A methionine on a loop, flanked by a leucine and a proline, marked the site on the target, a YtkA-like domain-containing protein from Bdellovibrio. The starting design was a helical minibinder of 69 residues.

Target sequence: MKALMLILSVCLFASCANPDYVSDDDQHLQNKPMADGAYFSKVRIMAKISWENAPTSEQANAFVLNFSAPSDQFNELAVSLWMPSMGHGSIPVKIEKINATQYRITDVYFLMPGDWDIRFTLKNNGVTIDSSYASMIVP

Starting binder sequence: SAEEAELARKAEQDPEARRLQPYVQELLREMERKFPPGRPLSPAQRRMRELTLEYIRHELEPVVERLRQ

Computed backbone of the complex, before any changes:
Amino acid sequence: MKALMLILSVCLFASCANPDYVSDDDQHLQNKPMADGAYFSKVRIMAKISWENAPTSEQANAFVLNFSAPSDQFNELAVSLWMPSMGHGSIPVKIEKINATQYRITDVYFLMPGDWDIRFTLKNNGVTIDSSYASMIVP
Amino acid sequence: SAEEAELARKAEQDPEARRLQPYVQELLREMERKFPPGRPLSPAQRRMRELTLEYIRHELEPVVERLRQ
């Protein structure tokens, strides 16, 4: 009966929207995790996370990602959330470039409390050139 | 219904449905904790509830569609 409840939930919420969801990606596991930032070993820059408020699973979160230096090696940032213990992600975040070293990340929803990775991908004209992640426990 | 019962039987034996079940169940329990029935929700809470349900749907829809074949 548990699977029936899951199936009924899907049927009740039929919608046309197909946001960009993410799946597991081994590239992000190559770098050592930090809770407050990420090191990009290929472009050799650090990024620090500045939360607007302490992150929580109860509401939307937002942070600024601060790069240690500008870089012309990438022109695009992708950000996604992953819960390794459950093998699932979350809804897509919104990304706004503020300036050469800062991006504001909003709509950051941690759908349940626990261990979460924040995955960062640096792209140049659609091509992935580097990746990293931060890892934290969200209440 | 007979269709729902058949899908439930197939899902109980399907490896992908079995893999998703604990994660979806935990999300549903979290929603019941955050948004109990009968309590008014703020606009931000309504949005989070809607987005959580949309995520669950996104995860389950390919499995349900395959099992209906």

Every structure, and every gain, loss or tie in binding, was computed rather than measured. Each trial edited the working design, the best binder up to that point.

The binder carrying R47H, the first trial, was predicted to outperform the starting design and became the working design. On helix 3, arginine and histidine alike only grazed the target's Tyr109. The pose shifted, but the local contacts did not explain the gain.

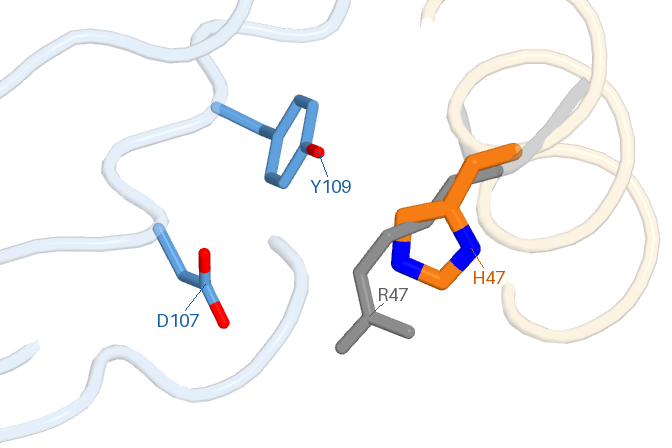
R47H near the target's Asp107 and Tyr109, with the old side chain in gray, the new one in orange and target residues in blue. These views use one predicted model apiece and draw its polar contacts as dashes; the text counts only contacts that most of the models share.

Next to the working design, the M48H variant bound better in the model, and the edit was kept. Methionine on helix 3 had rested against the target's Glu58, Gln59 and Tyr109, and histidine retained the latter two. A polar ring may have suited this partly polar surface better than a flexible hydrophobic chain.

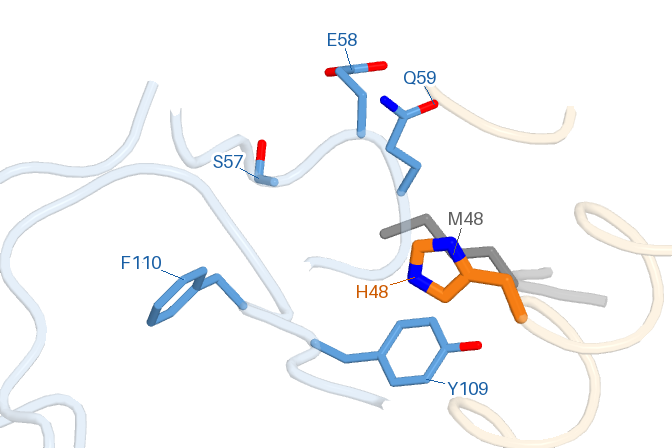
M48H beside the target's Glu58, Gln59 and Tyr109.

The binder bearing E4Y, Y55L and L60A was predicted to stick far worse than the working design. Its Glu4, on helix 1, had hydrogen-bonded to the target's Ser9, and its Leu60, on helix 3, had met the target's Ile7 and Cys11. Binder Tyr55, also on helix 3, had lain against the target's Tyr21, Gly89, Ser90 and Leu111, hydrogen-bonding to the Gly89 backbone. The variant could not be placed reliably. Losing the ring was a plausible cause, though no single edit could be blamed.

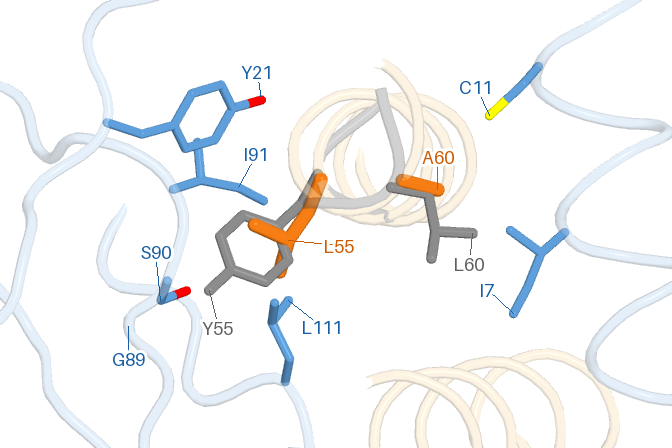
Y55L and L60A with the target's Ile7, Cys11, Tyr21, Gly89, Ser90 and Leu111.

The calculation placed L51F far below the working design. Leucine on helix 3 had nestled against the target's Ile91 and Tyr109, whereas phenylalanine yielded no dependable pose. Both are hydrophobic, so the larger, rigid ring probably did not fit the space.

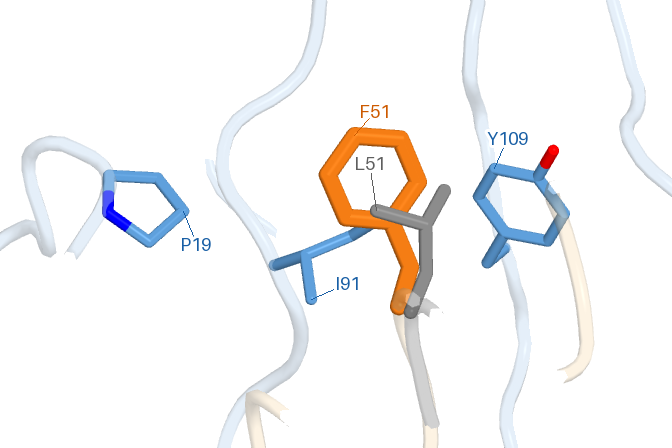
L51F among the target's Pro19, Ile91 and Tyr109.

V24R was expected to leave the complex about as strong as before, and was not adopted. Valine on helix 2 had touched the target's Ile7, while arginine found no lasting partner. In a shifted pose, binder Arg19 gained a hydrogen bond to the backbone of target Gly87, and helix 1 lost contacts with the target's Met1, Met5 and Leu12. These changes may have offset one another.

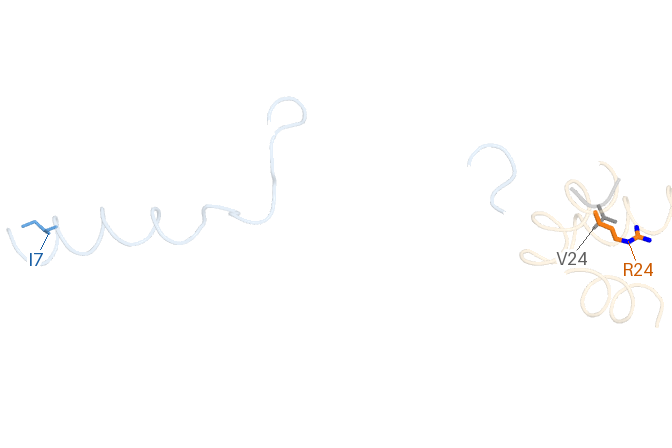
V24R beside the target's Ile7.

The binder carrying V64F roughly matched the working design in predicted binding, so valine stayed. On helix 3, it had only brushed the target's Leu8. Phenylalanine settled against both Leu8 and Cys11, and the binder's Leu7 and Leu53 gained contacts nearby. Extra hydrophobic packing on this N-terminal stretch of the target apparently added little.

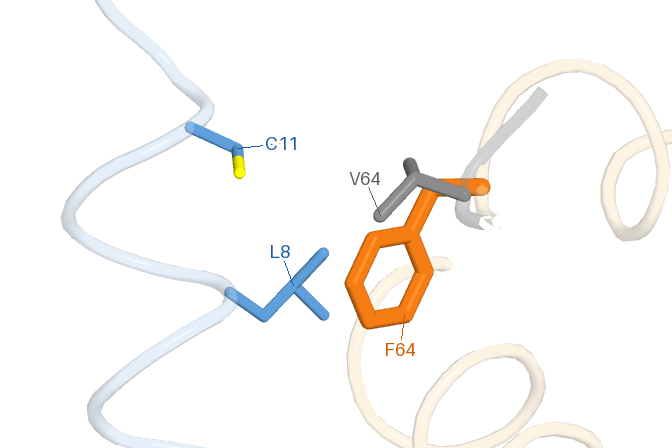
V64F with the target's Leu8 and Cys11.

Compared with the working design, the E30R variant was predicted to bind far worse. Glutamate on helix 2 had lain across the target's Met112, the loop methionine, and Pro113. With arginine, no trustworthy arrangement emerged. Its length, or another positive charge near the binder's own Arg33 and Lys34, may have disturbed the fit.

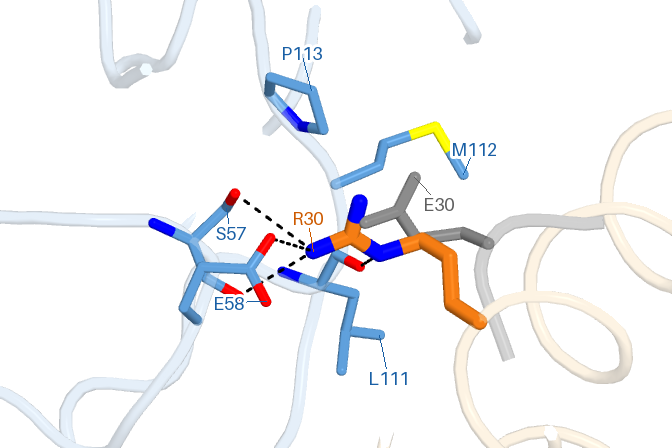
E30R near the target's Glu58, Leu111, Met112 and Pro113.

The binder bearing E54R held the target about as well as the working design in the model, and was set aside. Glu54, on helix 3, had hydrogen-bonded through its backbone to the target's Tyr21, and arginine made no persistent contact. Neither that bond nor the charge seemed important.

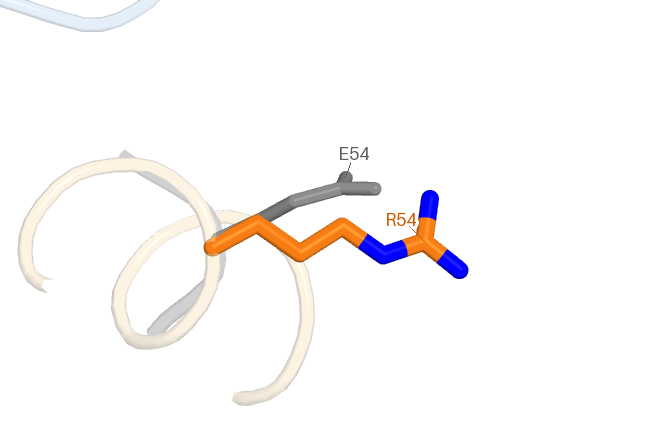
E54R, with the old binder laid onto the new pose and no target residue near enough to draw.

Computation ranked H47R above the working design, and this reversal of the first edit was carried forward. Histidine had skimmed the target's Tyr109. Arginine now hydrogen-bonded to it and formed a salt bridge with target Asp107, despite the like charge of target Lys94 nearby, while binder Arg57 lost its packing against target Val10. The original arginine had made neither bond. Since the binder now differed from the start only by M48H, the value of Arg47 appeared to depend on its neighbour.

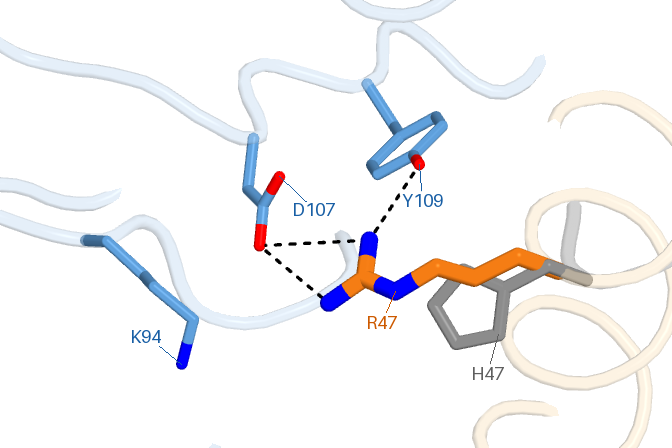
H47R with the target's Lys94, Asp107 and Tyr109.

Together, E26G, P40E and Y55F were expected to strengthen the complex, and all three entered the working design. Glycine on helix 2 gave up most of the glutamate's contact with target Met112, and loop position 40 had no regular partner before or after. Phe55 lost the hydrogen bond to target Gly89 but preserved the ring's packing, while binder Thr52 gained contact with target Leu111. The hydroxyl thus seemed dispensable, although the gain could not be assigned to one edit.

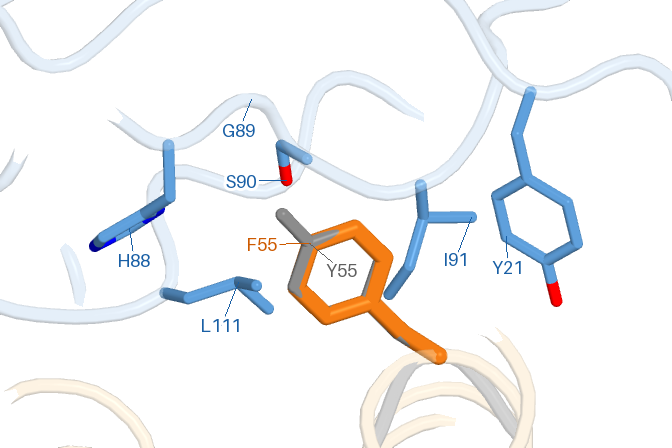
Y55F against the target's Tyr21, Gly89, Ser90 and Leu111.

The binder carrying E30A fell far short of the working design in predicted binding. Glutamate had packed against the target's Met112 and Pro113, but alanine scarcely reached that loop. The pose moved, helix 1 lost contacts, and the salt bridge from binder Arg33 to target Glu58 broke. Taken with E30R, this suggested that the position needed glutamate's reach, its charge, or both.

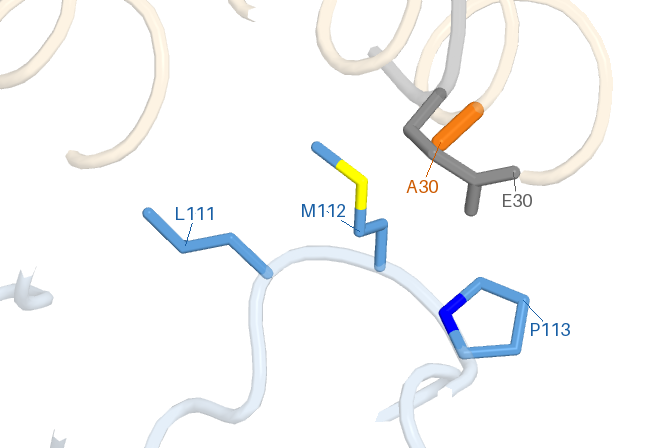
E30A beside the target's Leu111, Met112 and Pro113.

Next to the working design, the variant with Y23F, E30D and R68Q had far weaker computed binding. On helix 2, Phe23 kept tyrosine's contacts with the target's Met86 and His88 and added Met112. Asp30 still met the target's Met112 and Pro113, while Gln68, on helix 3, lost a faint contact with target Leu12. The pose shifted, adding contacts at the target's His88 and Glu58 and shedding others at its Met5 and Leu12. Shortening the sensitive Glu30 or removing the Tyr23 hydroxyl could have been responsible, but the trial did not separate the edits.

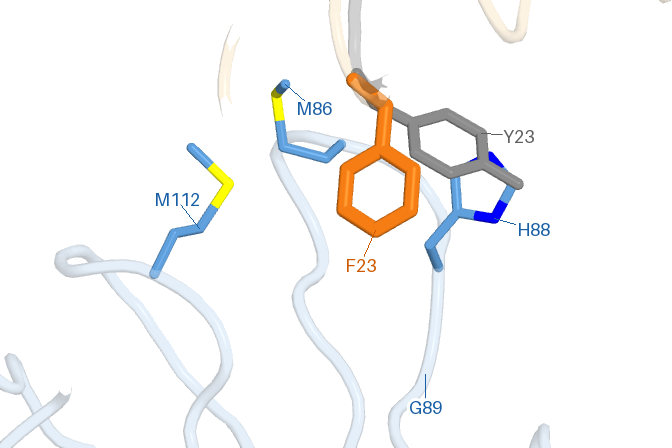
Y23F among the target's Met86, His88, Gly89 and Met112.

The binder bearing P22A was predicted to stick better than the working design, and replaced it. Proline on helix 2 had just reached the target's Met86, and alanine had no stable contact. Binder Leu20 came to rest on target His88, while contacts with the target's Ala3, Ile7 and Ala14 disappeared. The benefit may have been indirect, since alanine supplies the backbone hydrogen-bond donor that proline lacks and favors a regular helix.

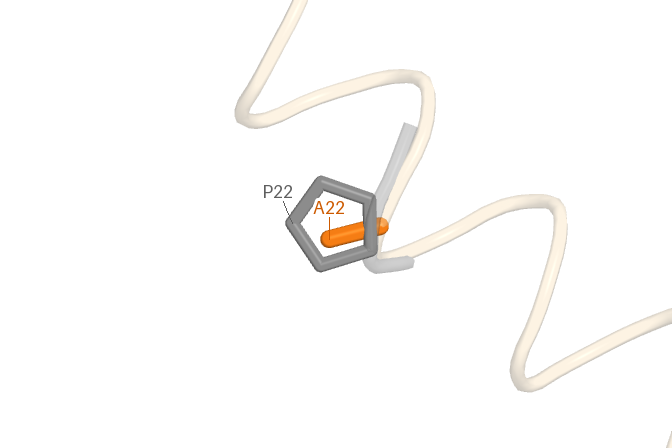
P22A, with no target residue close enough to draw.

The model put E50D, E54R and V63T, made together, about level with the working design, and none was retained. These helix 3 positions had no consistent target contacts beforehand, and afterwards only Arg54 grazed the target's Tyr21. They probably lay too far out to matter.

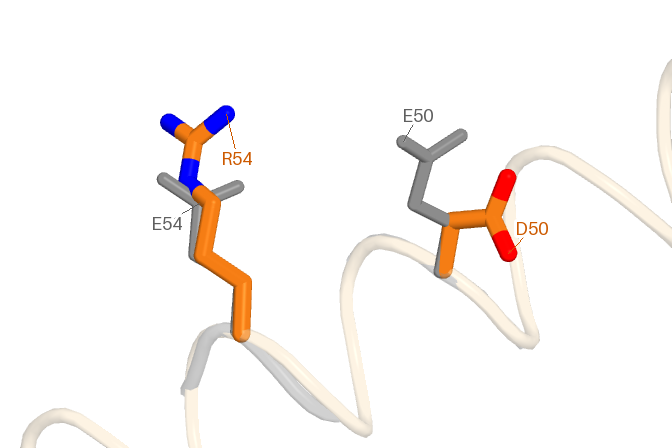
E54R and E50D, with the old binder laid onto the new pose and no target residue within drawing range.

F55V was expected to weaken the complex greatly. Phenylalanine had covered the target's Gly89, Ser90, Ile91 and Leu111, whereas valine reached only its Tyr21 and Leu111. As the pose shifted, binder Leu20 left target His88, and binder Tyr23 lost its hydrogen bond to the Gly89 backbone. Glycine leaves the backbone exposed to a flat ring, and a short, branched side chain probably could not cover that surface.

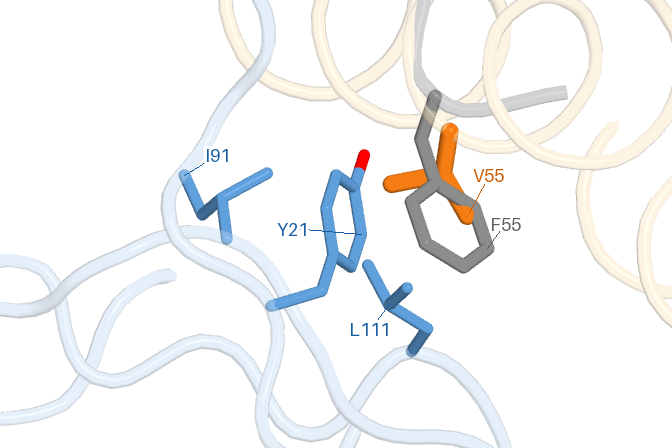
F55V with the target's Tyr21, Ile91 and Leu111, the old binder laid onto the new pose.

The binder carrying L27D was predicted to underperform the working design by a wide margin. Leucine on helix 2 had pressed against the target's Leu111 and Met112, and the aspartate variant found no credible pose. Burying a charge against two hydrophobic side chains would probably have cost hydration with nothing in return.

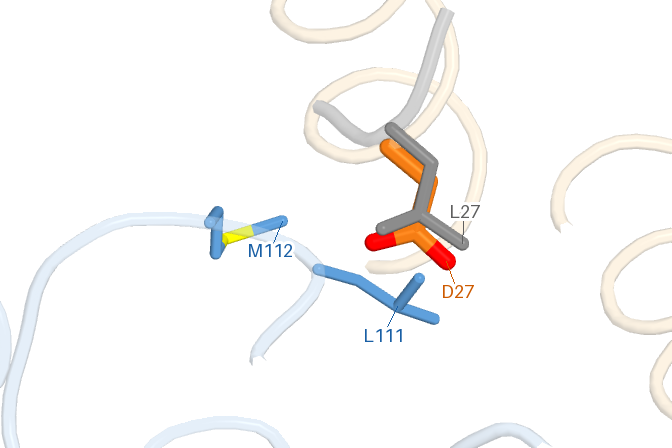
L27D beside the target's Leu111 and Met112, the variant laid onto the earlier design's pose.

The best design overall carried P22A, E26G, P40E, M48H and Y55F, with Arg47 restored. It was predicted to bind far better than the start, through a confidently modelled interface.

Final binder sequence: SAEEAELARKAEQDPEARRLQAYVQGLLREMERKFPPGRELSPAQRRHRELTLEFIRHELEPVVERLRQ

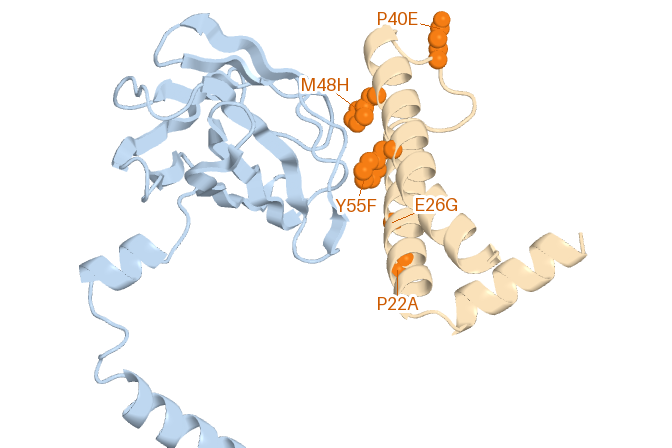
The whole final complex, with the target in pale blue, the binder in pale orange and side chains that differ from the start as orange spheres.

The predictions favored a hydrophobic centre on binder helices 2 and 3: Leu27 against the target's Leu111 and Met112, Leu51 against its Ile91 and Tyr109, and an aromatic ring at position 55 over its Gly89 and Ser90. They also favored glutamate at binder position 30, histidine over methionine at 48 with arginine beside it at 47, and alanine over proline at 22. Around this centre, the binder's Arg33 and Arg47 paired with the target's Glu58 and Asp107, while the binder's Tyr23, Lys34 and Glu59 supplied hydrogen bonds, though of these five only position 47 was tested alone. Added packing on the target's N-terminal stretch brought no clear benefit. The changes to avoid, by these predictions, were a buried charge at binder position 27, a bulky ring at 51, a small aliphatic side chain at 55, and replacement of Glu30.